# Side-chain swaps in a minibinder against a monooxygenase reductase component

The target was the reductase component of 3-hydroxy-9,10-secoandrosta-1,3,5(10)-triene-9,17-dione monooxygenase, from the Terrabacteria group.

Target sequence: MSELDSDVAGILDEHRFRRALGNFATGVSVVTAETDGVPVGMTIQSFCSLSLDPPLVLICPGRASRSWPAIERSGVLSINVLAEGQDWLARQFARSGTDKYAGVSWRPAPYGGAPILAGSLAWIDAEVDSIVPGGDHLLVTCRVRAVGARNDLDPLVFFRSDFVRARSA

Starting minibinder sequence: SDMSEAEIREYAADYGEGAKFLKKKELEEFLEELRKLIEAHARRTGMSSEEAEELIDELTRYVYSFSGY

Structure prediction before any mutation:
């Protein structure tokens, strides 16, 4: 019948569920590592702060990710918080089976060496702390060793399946 | 390539993780590649055309479930 009649208790409609979740605007990140001399990475929306003492953050890669196993094997990673205008970078690192680093400038993170992507609003240099199942995703806590940020950029924001501006121009 | 059904399913799942960030044209190109992989698998294994089409439909719906389309 109407869209309002969907029964939450018997959730069988993934489209309605995803639409509801899309109302929670997020930043966008690219998680990077260097494994066996090869830079790797993946775009992740599921990032949040977790703890100040010890300093922890959370990321939630999908269980089916082909990129996460390589990042996990490294044991150290960078979380690159993307800036407004970096939607192209988010899309590039979201494409499986391509050269994700084509045309991408980066430098090694000070603790773990994982790529810090040029133009990032902020970066988090961390090591994998724990990995716990979370349905079709993993809950990965990361111990933060170093951070950097800049004050001169606006964030890349994702809202209702689209990249949007954080402020009215 | 000579991907098994399980490998094809894993490929679709991995793609789906990033699909919400991709443009519609890119999604359509991936779905065409996926169809070709399943059709090649069906030829190698003797999977019927009906079974192949059911798998294509299942994985197409799965991938679309991550997108905004």
């Amino acid at each position: 019948m109407s869209e309002l009649d969907s029964d939450v208790a018997g959730i069988l409609d993934e489209h309605r569920f995803r639409r509801a979740l899309g109302n929670f605007a997020t930043g966008v990140s690219v998680v990077t590592a260097e494994t066996d001399g090869v830079p790797v990475g993946m775009t992740i929306q599921s990032f949040c702060s977790l703890s100040l003492d010890p300093p922890l953050v959370l990321i939630c890669p999908g269980r089916a990710s082909r990129s996460w196993p390589a990042i996990e094997r490294s044991g150290v990673l960078s979380i690159n918080v993307l800036a407004e205008g970096q939607d192209w970078l988010a899309r590039q690192f979201a494409r499986s089976g391509t050269d994700k680093y084509a045309g991408v400038s980066w430098r090694p993170a000070p603790y773990g060496g994982a790529p810090i992507l040029a133009g990032s609003l902020a970066w988090i240099d961390a090591e994998v702390d724990s990995i716990v199942p979370g349905g079709d995703h993993l809950l990965v806590t990361c111990r933060v060793r170093a951070v950097g940020a800049r004050n001169d950029l606006d964030p890349l924001v994702f809202f209702r399946s689209d990249f949007v501006r954080a402020r009215s121009a | 390539s000579d991907m098994s059904e399980a490998e094809i399913r894993e490929y679709a799942a991995d793609y789906g993780e990033g699909a919400k960030f991709l443009k519609k044209k890119e999604l359509e190109e991936f779905l065409e590649e996926l169809r070709k992989l399943i059709e090649a698998h069906a030829r190698r294994t003797g999977m019927s055309s009906e079974e192949a089409e059911e798998l294509i439909d299942e994985l197409t719906r799965y991938v679309y479930s991550f997108s905004g389309y």

All structures and binding outcomes here were predicted by a model, and none was measured in the laboratory.

## 1. F21→N

In the starting design, which served as the first reference, F21 on binder helix 1 rested against target T43, A94, F158 and F163, and its backbone hydrogen-bonded to target R91. Swapping it for asparagine was expected to reduce affinity. The model could no longer place the binder with confidence, probably because a small polar amide cannot replace an aromatic ring on this largely hydrophobic patch.

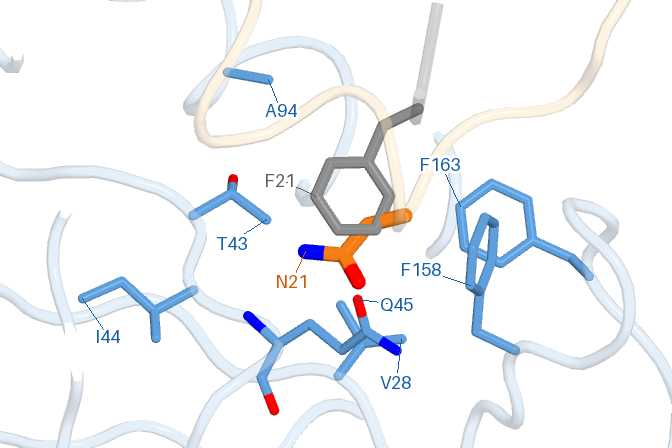
Binder F21→N near target T43, A94, F158 and F163, with the old side chain in gray, the new one in orange and target residues in blue. In every panel, a dashed line is a polar contact in that particular model; a bond that most other predictions lack is treated as absent in the text.

## 2. K20→Q

This candidate put glutamine in place of K20, a helix 1 residue that hydrogen-bonded to target Q45 and lay against both Q45 and F158. Computed binding held steady, and the reference was kept. Glutamine retained only the F158 contact, which suggested that the bond to Q45 was dispensable.

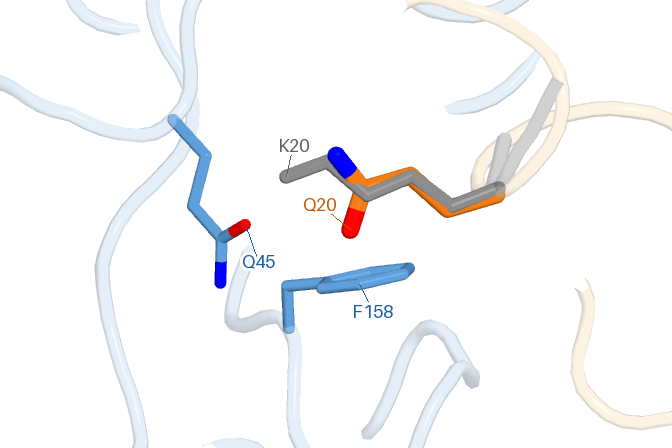
Binder K20→Q beside target Q45 and F158.

## 3. E26→I

E26, on binder helix 2, leaned on target R95 and formed a salt bridge with it. With isoleucine in its place, computed binding went down. No reliable bound arrangement emerged. The likely cost was the loss of a negative charge beside the target's arginines, although a β-branched side chain may also have suited the helix less well.

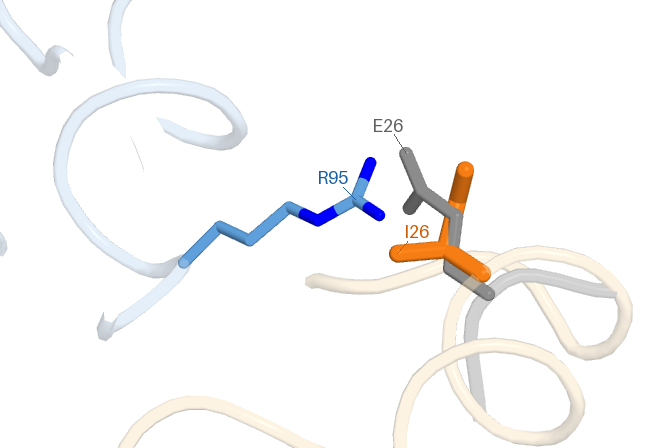
Binder E26→I beside target R95.

## 4. F66→I

On binder helix 3, F66 lay against target R18. Replacing it with isoleucine left predicted affinity about the same, and the swap was not kept. Isoleucine still touched R18, while binder L22 lost its contact with target R95. The aromatic ring apparently offered little that a smaller hydrophobic group could not.

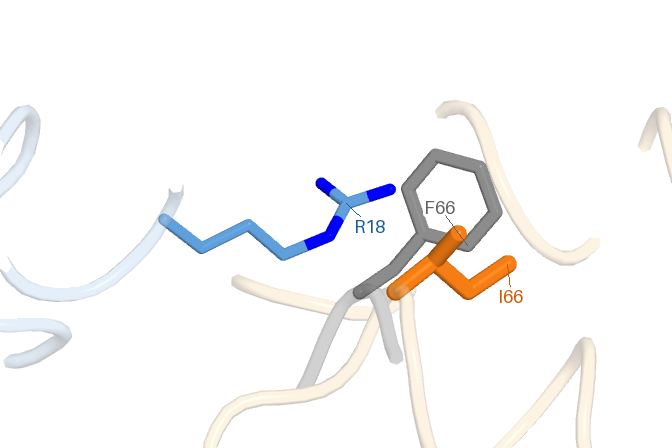
Binder F66→I beside target R18.

## 5. S65→Q

Binder S65, also on helix 3, hydrogen-bonded through its backbone to target R18. A swap to glutamine made no appreciable difference to computed binding, so serine stayed. The bond survived, as is reasonable for one made by the main chain. Elsewhere, binder E17 lost its hydrogen bond to target H137 and binder L22 parted from target R95, without evident cost.

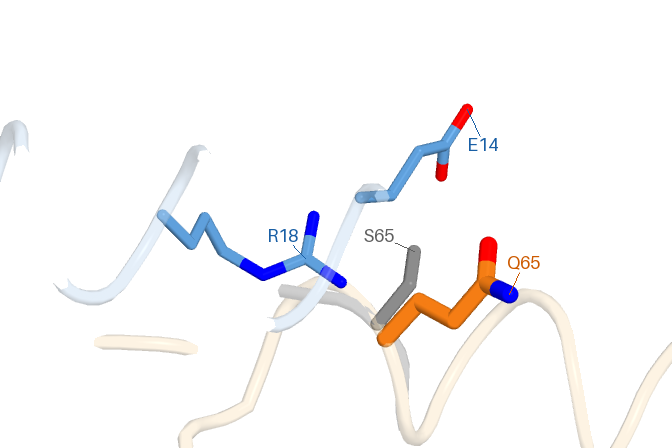
Binder S65→Q near target E14 and R18.

## 6. M3→Y

M3, in the loop at the binder's N-terminus, only grazed target R66. Tyrosine there was expected to leave affinity essentially unchanged, and the reference stood. The new ring found no consistent partner on the target, so the position probably lay too far out for extra bulk to matter.

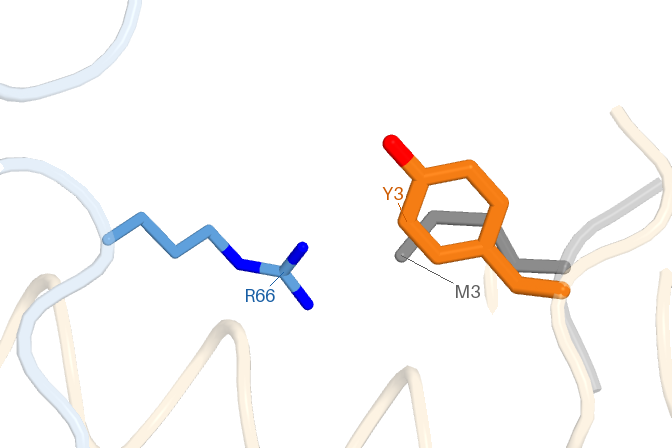
Binder M3→Y near target R66.

## 7. F66→D

Aspartate was tried in place of binder F66, the helix 3 ring that rested on target R18. Computed binding stayed level, and the candidate was set aside. Aspartate formed a salt bridge with R18, and binder E17 gained a hydrogen bond to the backbone of target G62. These contacts brought no net benefit, perhaps because an exposed charge pair often gains little over leaving both charges in water.

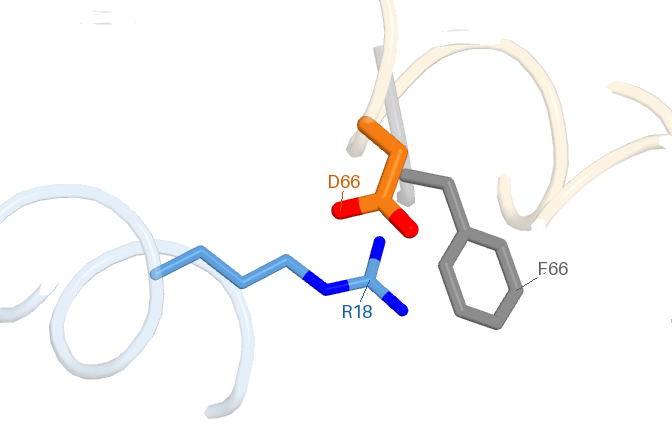
Binder F66→D beside target R18.

## 8. E17→M

E17, on binder helix 1, hydrogen-bonded to target H137. When it became methionine, predicted affinity hardly moved, and glutamate was retained. Methionine settled against target G62 and A64 instead, while binder L22 lost touch with target R95. The new packing may simply have offset what was given up.

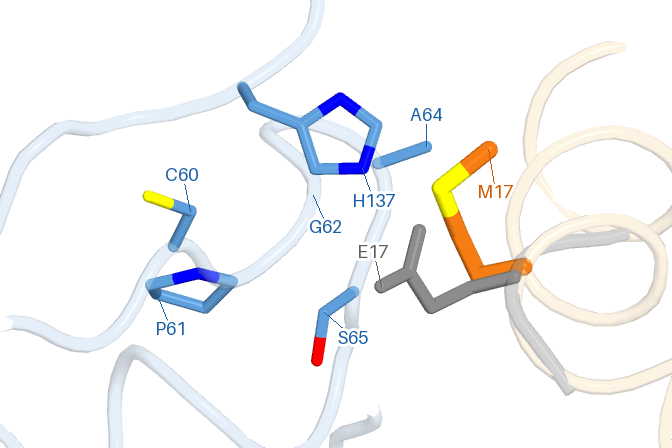
Binder E17→M among target G62, A64, S65 and H137.

## 9. E26→L

Leucine replaced binder E26, the helix 2 residue salt-bridged to target R95. The swap was expected to reduce affinity. As with isoleucine, the binder's position on the target became uncertain. Since leucine is comfortable in helices, the missing carboxylate was a better explanation for both results than β-branching.

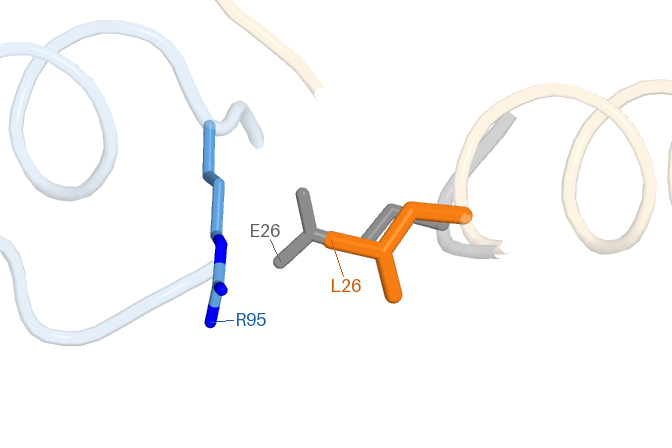
Binder E26→L beside target R95.

## 10. D14→W

D14, on binder helix 1, sat against target S65 and R66 and hydrogen-bonded to target S96 and the R66 backbone. Exchanging it for tryptophan sent computed binding down. The model gave no dependable docking for this candidate. Aspartate had linked separate target loops, and a bulky indole probably could neither fit between them nor accept the same hydrogen bonds.

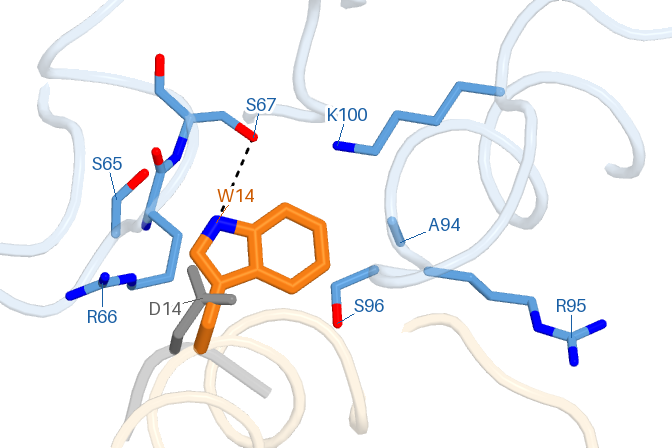
Binder D14→W among target S65, R66, S67, R95 and S96.

## 11. F66→R

With the starting design still the reference, binder F66, which lay on target R18, was swapped for arginine. Computed binding went up sharply, and this candidate became the reference.

The arginine formed a salt bridge with target D136, despite sitting near the like charge of R18. Binder E17 also traded its hydrogen bond to target H137 for packing against target G62, A64 and S65. Isoleucine and aspartate had both engaged R18 to no advantage, so the gain plausibly came from a long, positive side chain reaching an acidic partner nearby. The closest target residue was a poor guide to which charge would suit this position.

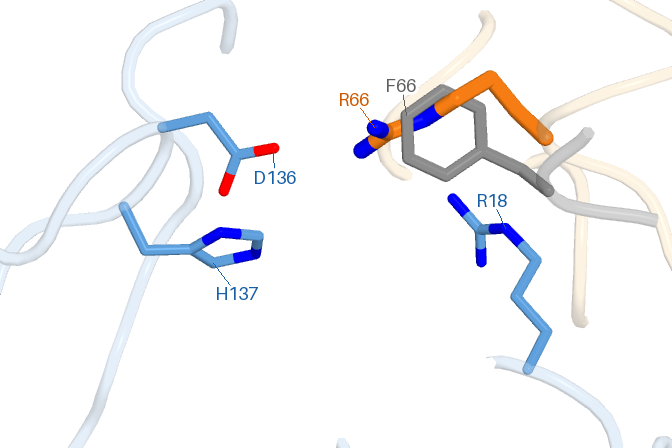
Binder F66→R near target R18, D136 and H137.

## 12. A13→R

A13, on binder helix 1, made only glancing contact with target A64. Arginine here was expected neither to enhance nor to reduce affinity appreciably, and it was not adopted. It too merely brushed A64. Length and positive charge seemed to add little where they found no partner.

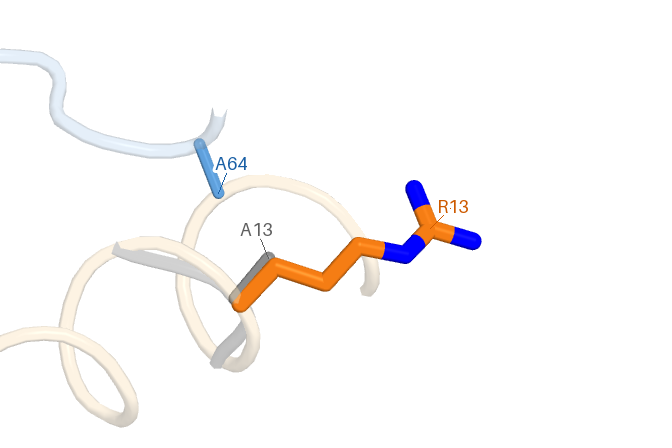
Binder A13→R near target A64.

## 13. F30→Q

F30, on binder helix 2, just skimmed target R95. Changing it to glutamine was expected to enhance affinity, and the swap joined F66→R in the reference.

Glutamine hydrogen-bonded to the backbone of target S96. Around it, binder Y11 gained a hydrogen bond to target R66, binder Y15 came against S96, and binder E26 formed a salt bridge with target R91, which lost its bond to the backbone of binder F21. An amide likely suited the exposed backbone of this loop better than a phenyl ring, though the neighbouring adjustments may have contributed.

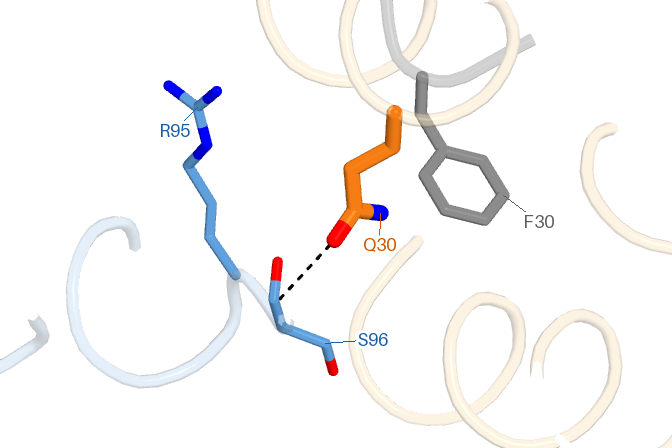
Binder F30→Q beside target R95 and S96.

## 14. Y15→I

Y15, on binder helix 1, now rested against target S96 and was swapped for isoleucine. Computed binding went up, making this candidate the reference, with F66→R and F30→Q carried along.

I15 hydrogen-bonded to S96 through its backbone. Binder Y11 and Q30 both gained packing against that serine, while Y11 gave up its bond to target R66. Because the new bond did not involve the isoleucine side chain, the benefit was probably indirect: a smaller residue may have let the binder close more snugly around the loop.

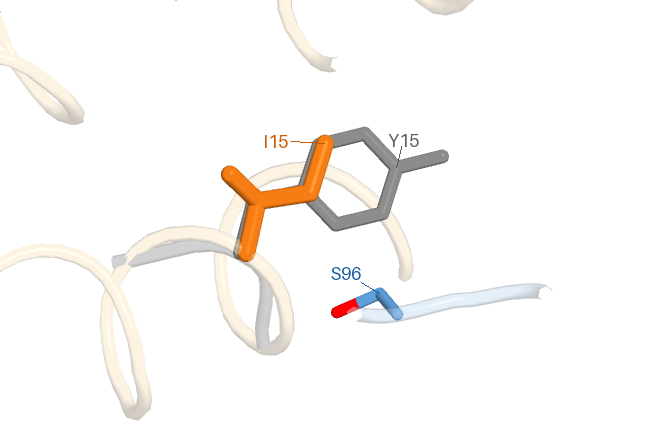
Binder Y15→I beside target S96.

## 15. E26→K

In the updated reference, binder E26 on helix 2 lay against target R91 and formed a salt bridge with it. Lysine in its place was expected to reduce affinity greatly, and the reference was unchanged. The model could not settle on a trustworthy complex. Reversing the charge presumably turned attraction into repulsion near target R91 and R95.

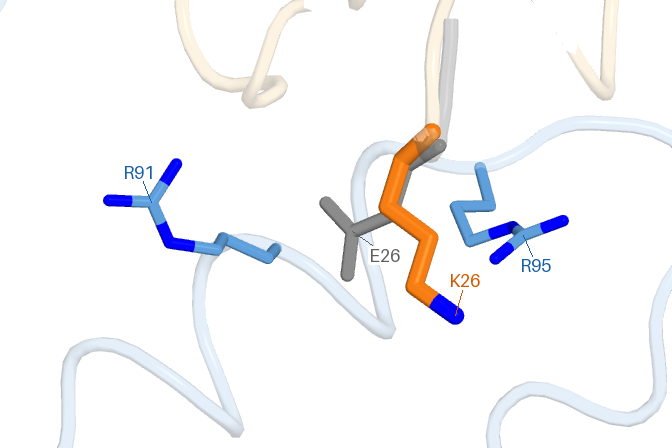
Binder E26→K near target R91 and R95.

## 16. E26→M

This candidate exchanged the same binder glutamate, paired with target R91, for methionine. Computed binding went down steeply, so E26 stayed.

Methionine lay against both target R91 and R95. Binder F21 regained its backbone bond to R91, and binder L22 lost contact with R95. Packing along the arginines apparently could not substitute for pairing with their charge, a reading that also fitted the isoleucine, leucine and lysine results.

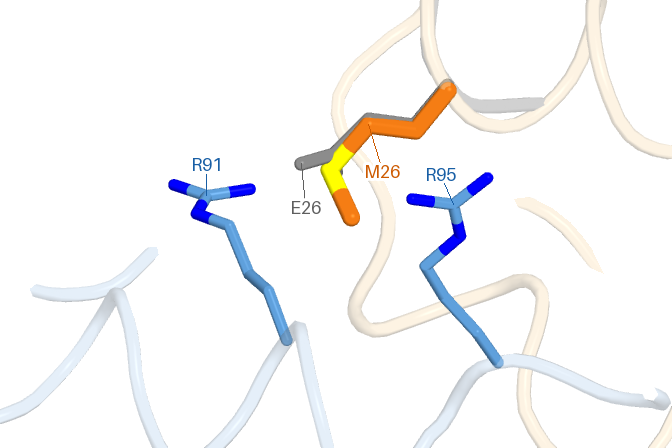
Binder E26→M near target R91 and R95.

## What this target wants from a binder

The best design overall was candidate 14, which carried Y15→I, F30→Q and F66→R and had far better computed binding than the start.

Final sequence: SDMSEAEIREYAADIGEGAKFLKKKELEEQLEELRKLIEAHARRTGMSSEEAEELIDELTRYVYSRSGY

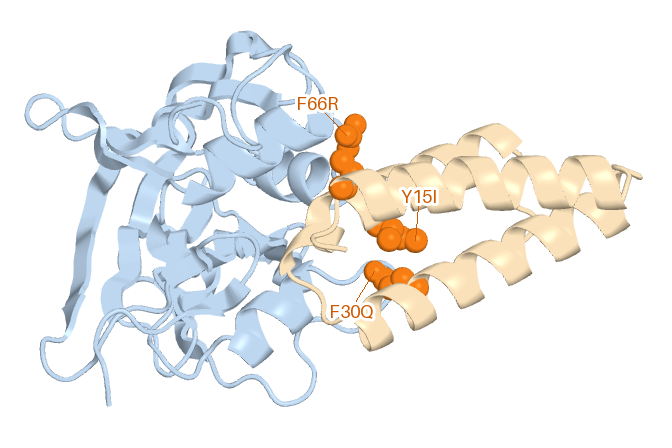
The whole final complex, with the target in pale blue, the binder in pale orange and side chains that differ from the start as orange spheres.

The final interface was modelled with confidence, and the predictions favored keeping three of the binder's original anchors. Position 21 suited a large hydrophobic ring on the patch around target T43, A94, F158 and F163. Position 14 suited a small hydrogen-bonding side chain linking target R66 and S96. Position 26 called for a negative charge beside target R91 and R95. In the final model, binder E26 paired with R91 and binder E29 with R95, while binder L22 lay against both, although E29 and L22 were never varied.

Around target S96, the predictions favored an amide at binder position 30 and the more compact isoleucine over tyrosine at position 15. At binder position 66 they favored arginine, which gave the largest predicted gain. Its partner was target D136 when it was introduced but target E14 in the final model, so reaching a nearby acid seemed more important than any particular pairing.

Binder positions 3, 13, 17, 20 and 65 tolerated the single swap tried at each. The predictions argued against a small polar residue at 21, a bulky ring at 14, and a hydrophobic or positive side chain at 26.